Designing a nanobody against GlnR

A tyrosine, with its broad ring and polar tip, stands out among the helices at this site on GlnR, a bacterial helix-turn-helix transcriptional regulator. The binder is a nanobody, and both chains are numbered sequentially rather than by an antibody scheme.

Target sequence: MSLSKITAHMVKIDPDMPLYSIGVVEDILGIPQRILRTYEEKGVIRPSRSDTNRRLYSQTDLSKIQYVHYLTHIKKVNLSGVKEIFDLLGKIPAEAREIILAESEQEIQALSEEKKKILHEGAEDIEKEILTK

Starting nanobody: QVQLVESGGGLVQAGGSLRLSCAASRSAFISYTMGWYRQAPGKQRELVADIFPFGITNYADSVKGRFTIARDNAKNTAYLQMNSLKPEDTAVYYCNAVSWFEPDRNLWGQGTQVTVSS

A model of the two together, with the target as the first chain:
């Protein structure tokens, strides 16, 4: 009977499981590895380390990285500000968080081709001003 | 609490198409990475496709070019369009939702059977 499918749900994928190497994250998200390393170096994203000390990212990390990249490259928020925004997002009710993220999604969908290139390629002025502070 | 309901599975001949739907019960949908996984008899559950909150997609190599994942945030629904189906695509397909904010960050649907006959 269909209730036997409840047993199949016992095989769960842990979204915090470290699965993705930095190269795989670059392939999935389209974000250069140098920028991904900067997010770790500045403490905004904290991937796990493998037995050989290689960065391993989770699904949760990938979702966070997307939003970090939008905040830094589109909204021009420096990394200090990104940390504050994440702290605040974690403390507000889910309904308020949804409104904020929905507004961000609408902006992303309306981006010009120039701004879409910034998301996928980075920009020297952003990297010098936003990611170093 | 978000609940996921899959639909659209069934029996189809090789070369055919199916569209799977995954409806979420709440408007918190936009904050979730939506995904489709599949599990064939005797095999481990494997990723088929993900779609992230802001629209980036990721596909297993075996389905690239044949399957398309999409989301409709206004309807709280994710879709998997499966074209050029092969017998090896036969599996139970599960919808998954992952959020980086919520304590209950990893949600699974009940699964829908897809059977592709020769």
């Amino acid at each position: 009977m269909s209730l036997s499918k409840i047993t199949a749900h016992m095989v769960k994928i842990d979204p915090d499981m470290p699965l993705y190497s930095i190269g795989v994250v670059e392939d999935i998200l389209g974000i250069p590895q140098r920028i991904l390393r900067t997010y770790e170096e500045k403490g905004v994203i904290r991937p796990s380390r493998s037995d050989t000390n290689r960065r391993l990212y989770s699904q949760t990390d990938l979702s966070k990285i997307q939003y970090v990249h939008y905040l830094t490259h589109i909204k021009k928020v420096n990394l200090s500000g990104v940390k504050e925004i994440f702290d605040l997002l974690g403390k507000i009710p889910a309904e308020a968080r949804e409104i904020i993220l929905a507004e961000s999604e609408q902006e992303i969908q309306a981006l010009s081709e120039e701004k879409k290139k910034i998301l996928h390629e980075g920009a020297e002025d952003i990297e010098k001003e936003i990611l170093t502070k | 609490q978000v609940q996921l309901v899959e639909s659209g599975g069934g029996l189809v001949q090789a070369g055919g198409s199916l569209r799977l739907s995954c409806a979420a019960s709440r408007s918190a949908f936009i904050s979730y990475t939506m995904g489709w996984y599949r599990q064939a008899p005797g095999k481990q559950r494997e990723l088929v496709a993900d779609i992230f909150p802001f629209g980036i997609t990721n596909y297993a190599d075996s389905v690239k070019g044949r399957f398309t994942i999409a989301r409709d945030n206004a309807k709280n629904t994710a879709y998997l369009q499966m074209n050029s189906l092969k017998p090896e695509d036969t599996a139970v397909y599960y919808c998954n939702a992952v959020s980086w904010f919520e304590p209950d960050r990893n949600l699974w649907g009940q699964g829908t059977q897809v059977t592709v006959s020769s």

Every structure and outcome here comes from computer prediction, and nothing has been measured. Each step mutates the working design, meaning the best nanobody so far, and is judged against it.

How does Pro53 to Leu, in CDR2, change binding to the target? It is predicted to boost binding. The proline only grazes the target's Gln66 and Glu105, whereas leucine rests against the target's Ser63, Gln66 and Tyr67 and forms a backbone hydrogen bond to Ser63. Leucine offers a longer nonpolar side chain and the backbone NH that proline lacks, and either may help. Leu53 enters the working design.

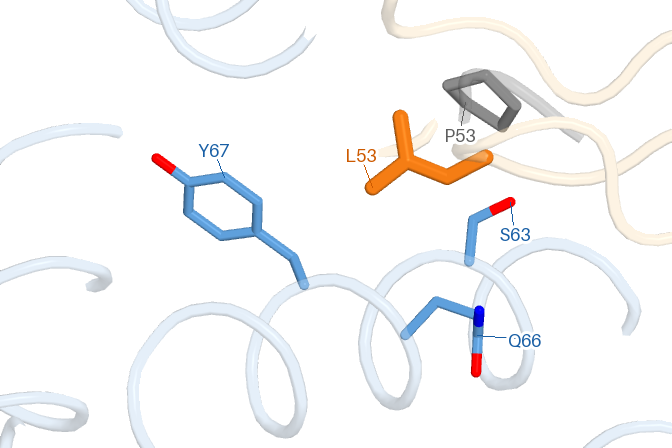
Pro53 to Leu beside the target's Ser63, Gln66 and Tyr67, with the old side chain gray, the new one orange and target residues blue. In every panel, a dashed line is a polar contact in that particular model; some don't hold up in repeat predictions, and the text doesn't count them.

What impact do Ala28 to Ile and Thr33 to Asn, both in CDR1, have on binding strength? Predicted strength increases. Asn33 keeps the threonine's hydrogen bond to the target's Ser63 and also bonds to the backbone of the target's Gln59. Ile28 makes less contact with the target's Glu98 than the alanine does. The amide's extra reach is a plausible explanation, but the mutations are not tested apart. Both are carried forward.

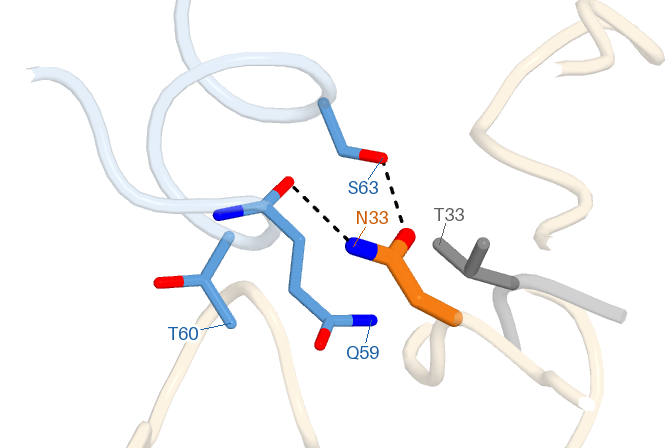
Thr33 to Asn, with the target's Gln59, Thr60 and Ser63.

What happens to affinity when Ser31 to Asn is introduced in CDR1? Predicted affinity falls sharply. Serine hydrogen-bonds to the target's Glu98 through both backbone and side chain. Asparagine loses these bonds and merely brushes the target's Leu101, and the nanobody shifts. A small hydroxyl probably suits this spot better than a bulkier amide. Ser31 stays.

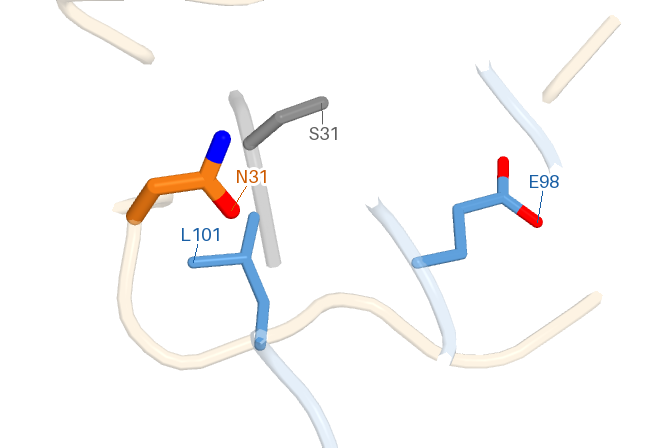
Ser31 to Asn, with the target's Glu98 and Leu101.

What change in predicted affinity results from Asn58 to Ile in CDR2 together with Trp100 to Gln in CDR3? It drops steeply. Tryptophan lies against the target's Thr60, Ser63, Lys64, Tyr67 and Leu101, a surface that glutamine hardly reaches. Ile58 still touches the target's Ile28 but cannot make the asparagine's hydrogen bond to the target's Tyr20. The pose moves, and either loss could be responsible. Neither mutation is kept.

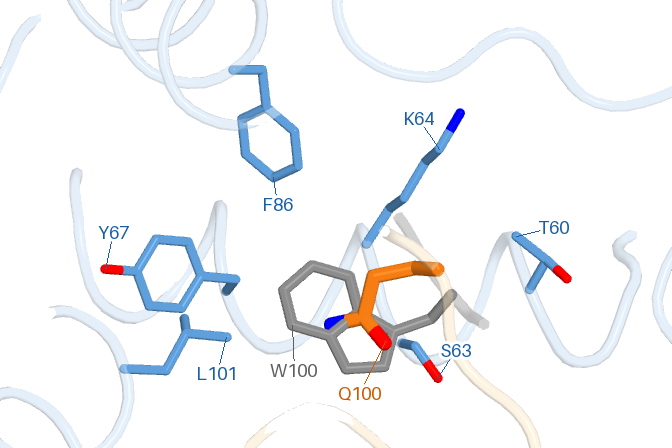
Trp100 to Gln, with the target's Thr60, Ser63, Lys64, Tyr67, Phe86 and Leu101.

Suppose Asn33 to Ile in CDR1 and Glu102 to Asp in CDR3 are introduced. What happens to binding? It is expected to weaken greatly. Isoleucine leans on the target's Gln59, but its side chain cannot hydrogen-bond to that residue or to the target's Ser63. Aspartate keeps the glutamate's charge yet appears too short to hold its salt bridge with the target's Arg97. The nanobody shifts, and the pair is discarded.

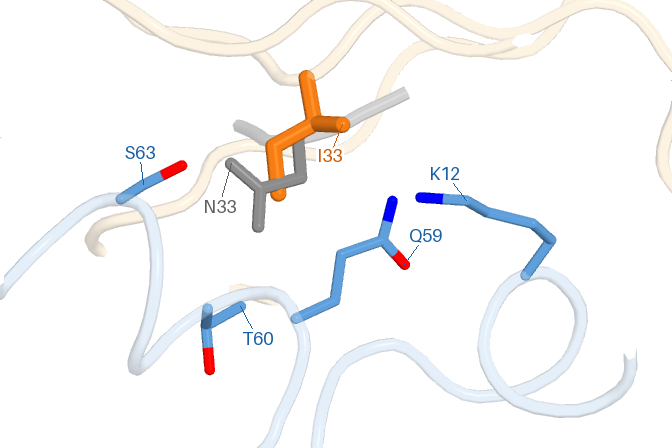
Asn33 to Ile, with the target's Lys12, Gln59, Thr60 and Ser63.

How does Glu102 to Asn, on its own, change binding? It severely erodes predicted binding. The salt bridge to the target's Arg97 gives way to a hydrogen bond with the target's Glu98, and the pose changes. Since aspartate also misses the bridge, this position probably needs both the charge and the length of glutamate. Glu102 remains.

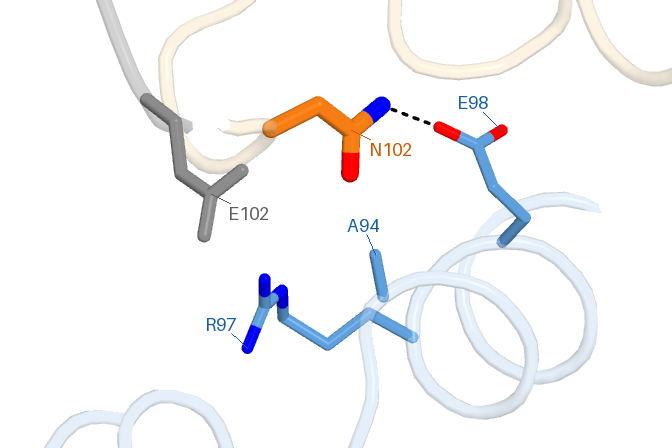
Glu102 to Asn, with the old binder laid onto the new pose near the target's Ala94, Arg97 and Glu98.

What is the impact of Asn33 to Ser in CDR1 with Phe52 to Thr in CDR2? Predicted binding strength decreases substantially. Serine retains the hydrogen bond to the target's Ser63 but not the one to the backbone of the target's Gln59. Phenylalanine rests on the target's Gln59 and Leu62, while threonine keeps Leu62 and bonds to the target's Gln66. That new bond seems a poor trade for the lost reach and nonpolar bulk. The working design is unchanged.

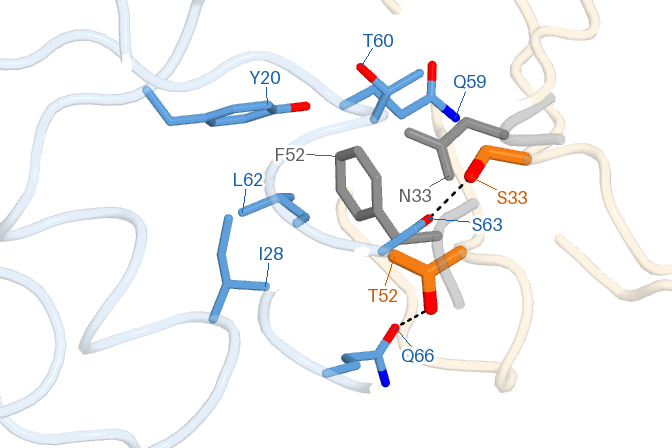
Phe52 to Thr and Asn33 to Ser, with target residues including Gln59, Leu62, Ser63 and Gln66.

What happens to affinity with Ile30 to Phe in CDR1 and Leu53 to Ser in CDR2? Computed affinity falls a long way. Phe30 preserves the isoleucine's contacts with the target's Glu98, Leu101 and Ala102 and extends to the target's Glu105. Ser53 gives up the leucine's hold on the target's Ser63 and Tyr67 and only skims the target's Gln66. That loss may matter, though the ring at position 30 could also drive the accompanying shift in pose. Both mutations are dropped.

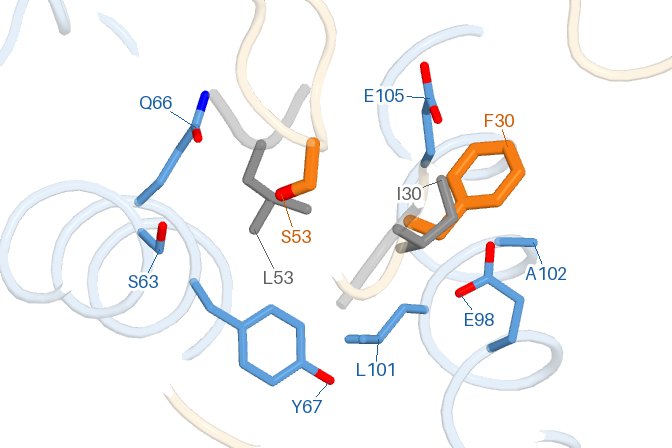
Ile30 to Phe and Leu53 to Ser, with the target's Ser63, Gln66, Tyr67, Glu98, Leu101, Ala102 and Glu105.

What change in predicted affinity follows Phe101 to Asn in CDR3? It plunges, and the nanobody can no longer be placed on the target with confidence. The phenylalanine nestles among the target's Phe86, Leu89, Gly90 and Arg97. A small polar amide is presumably a poor substitute on this largely hydrophobic patch. Phe101 is retained.

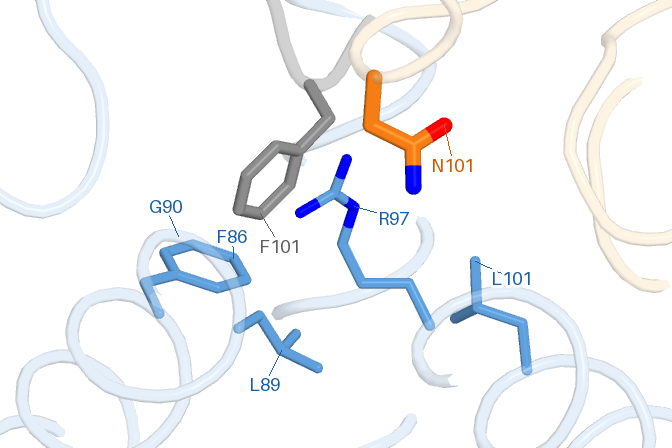
Phe101 to Asn, with the target's Phe86, Leu89, Gly90, Arg97 and Leu101.

Suppose Phe52 to Leu in CDR2 is combined with Val98 to Ile in CDR3. What happens to binding? The prediction is that it improves. Leu52 stays on the target's Leu62 and lets go of its Gln59. Ile98 keeps the valine's contact with the target's Thr60 and trades Gln59 for the target's Asp16. As the nanobody resettles, its Asn33 gains a further hydrogen bond to Gln59 and its Arg26 pairs with the target's Glu95. The overall fit may be better, but neither mutation can take sole credit. Both join the working design.

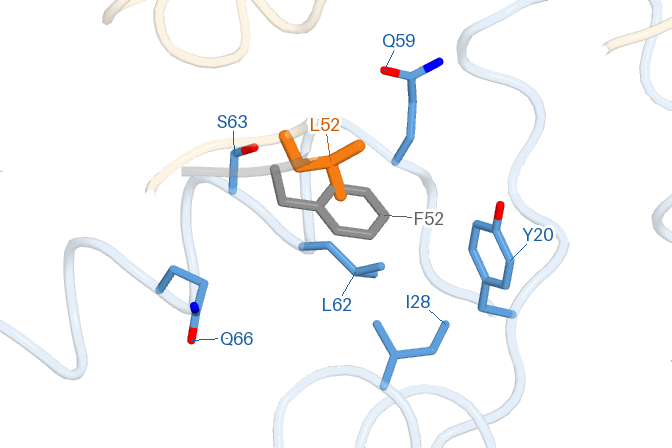
Phe52 to Leu, with the target's Tyr20, Ile28, Gln59, Leu62, Ser63 and Gln66.

How do Ile98 to Ala and Trp100 to Phe, both in CDR3, change binding? They erode predicted binding heavily. Alanine touches the target's Pro15 in place of Asp16 and Thr60. Phenylalanine still covers the target's Thr60, Ser63 and Lys64 and meets its Phe86, but leaves its Tyr67 and Leu101. Both side chains shrink, so underfilling is a likely cause, with the share of each unknown. Neither is adopted.

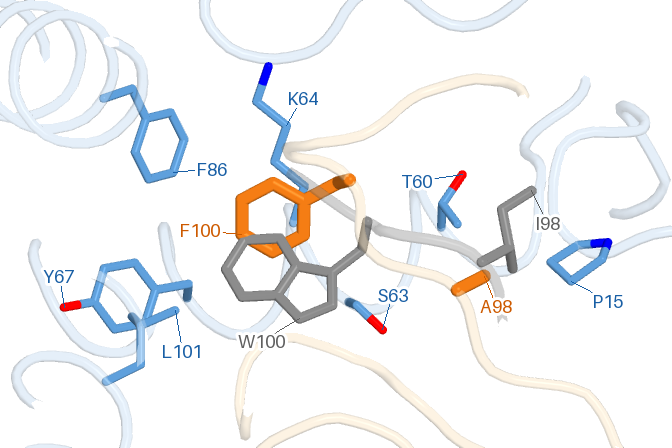
Trp100 to Phe and Ile98 to Ala, with target residues including Pro15, Thr60, Tyr67, Phe86 and Leu101.

What impact do Leu53 to Gly in CDR2 and Ile98 to Val in CDR3 have on binding strength? Modelled strength decreases sharply. Glycine loses the leucine's packing on the target's Ser63 and Tyr67, along with the backbone bond to Ser63. Valine keeps the target's Thr60 but not its Asp16, and the pose moves. Valine serves in earlier working designs, so suspicion leans toward the glycine, though it is not tested alone. Leu53 and Ile98 stay.

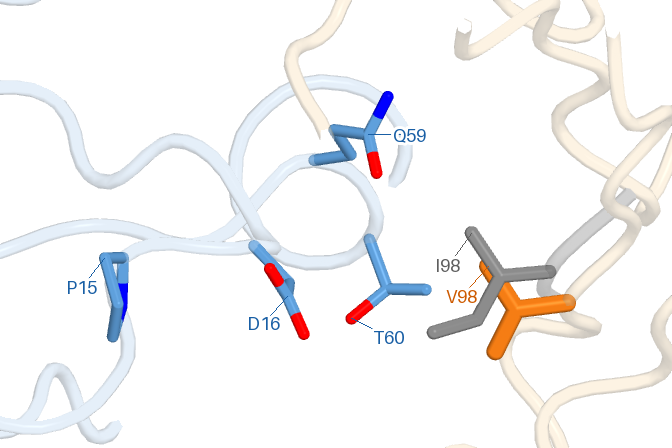
Ile98 to Val, with the target's Pro15, Asp16, Gln59 and Thr60.

What happens to affinity when Arg26 to Phe and Phe29 to Met are introduced in CDR1? Predicted affinity holds about steady. Phe26 finds no lasting contact to replace the arginine's salt bridge with the target's Glu95, and position 29 only grazes the target's Glu98 with either residue. The bridge apparently adds little, perhaps because it is exposed to water. With no clear gain, the pair is set aside.

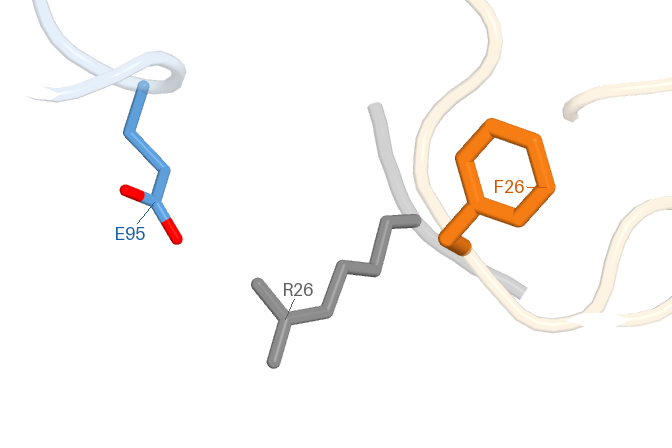
Arg26 to Phe, with the target's Glu95.

What change in predicted affinity results from Leu52 to Thr in CDR2? It falls drastically, and no reliable bound arrangement emerges. Leucine sits against the target's Leu62, as phenylalanine does before it. Threonine fares badly here both alone and in a pair, which suggests that the position needs a sizeable hydrophobic side chain. Leu52 is kept.

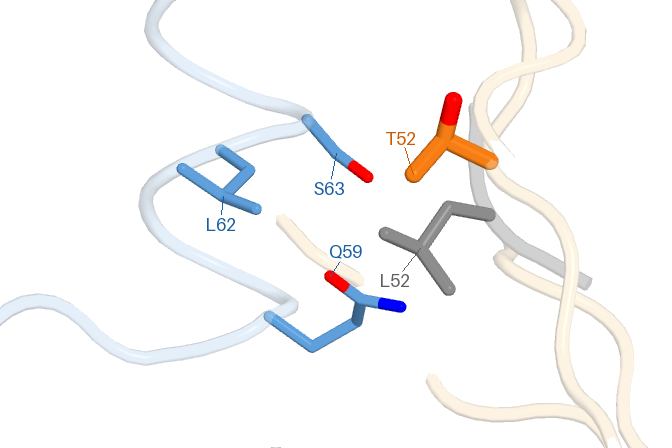
Leu52 to Thr, with the target's Gln59, Leu62 and Ser63.

Suppose Ile28 to Arg in CDR1 and Ser99 to Gln in CDR3 are introduced. What happens to binding? Little change is predicted. The old residues only brush the target, at its Glu98 and Thr60 respectively. Arg28 makes a backbone hydrogen bond to Glu98, lies on the target's Ala102 and bonds to its Gln106, while Gln99 reaches the target's Leu101. However, the pose shifts and the binder's Leu52 leaves the target's Leu62, among other losses, so the changes may cancel. The working design stands.

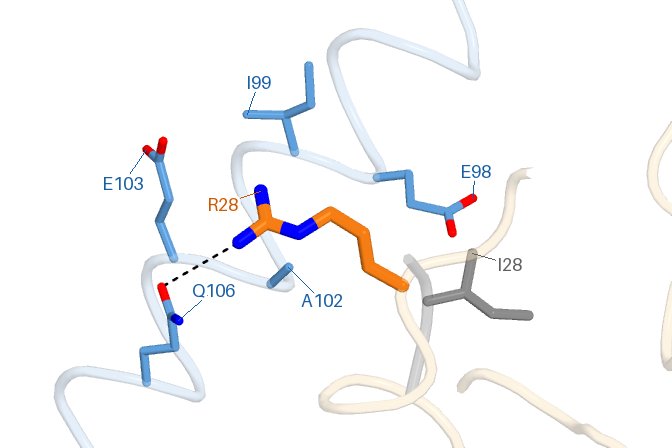
Ile28 to Arg, with the old binder laid onto the new pose near the target's Glu98, Ile99, Ala102, Glu103 and Gln106.

How does Pro103 to Tyr, in CDR3, change binding? It leaves predicted binding roughly as is. Proline rests on the target's Thr60, whereas tyrosine has no consistent partner, so this contact seems dispensable. The mutation is not carried forward.

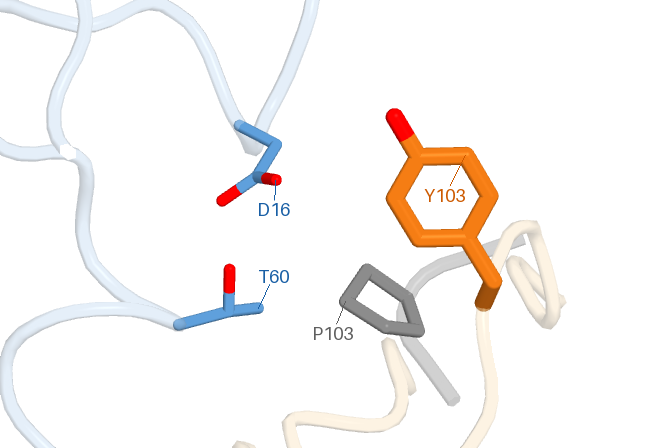
Pro103 to Tyr, with the target's Asp16 and Thr60.

The best design overall carries Ala28 to Ile, Thr33 to Asn, Phe52 to Leu, Pro53 to Leu and Val98 to Ile. Its interface is modelled with confidence, and it is predicted to bind far better than the starting nanobody.

Final nanobody: QVQLVESGGGLVQAGGSLRLSCAASRSIFISYNMGWYRQAPGKQRELVADILLFGITNYADSVKGRFTIARDNAKNTAYLQMNSLKPEDTAVYYCNAISWFEPDRNLWGQGTQVTVSS

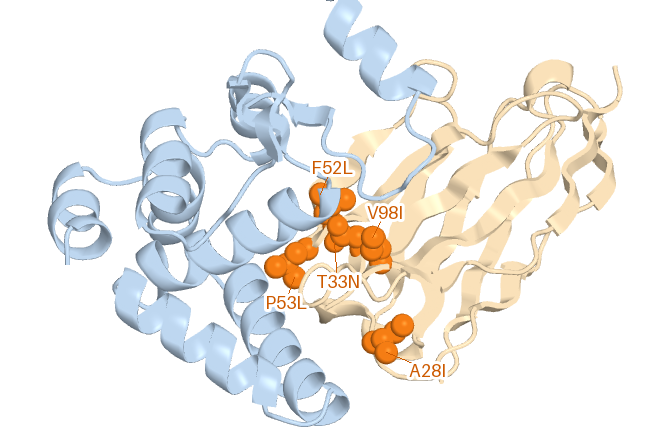
The whole final complex, with the target pale blue, the binder pale orange and side chains that differ from the start as orange spheres.

The predictions favor a binder that lays substantial hydrophobic side chains on GlnR's helices: Phe101 at the target's Phe86 and Leu89, Leu52 on its Leu62, and Leu53 against its Ser63 and Tyr67. Binder Trp100, spanning the target's Thr60 to Tyr67, and Ile98 also look worth keeping, though they are changed only in pairs. The favored polar residues are precisely sized: binder Ser31 for the target's Glu98, Glu102 for its Arg97 and, less certainly, Asn33 for its Gln59 and Ser63.

Binder positions 26, 28, 29, 99 and 103 appear more forgiving. The predictions argue against putting small or polar residues at the hydrophobic anchors, enlarging Ser31, shortening Glu102, or assuming that an extra contact means tighter binding.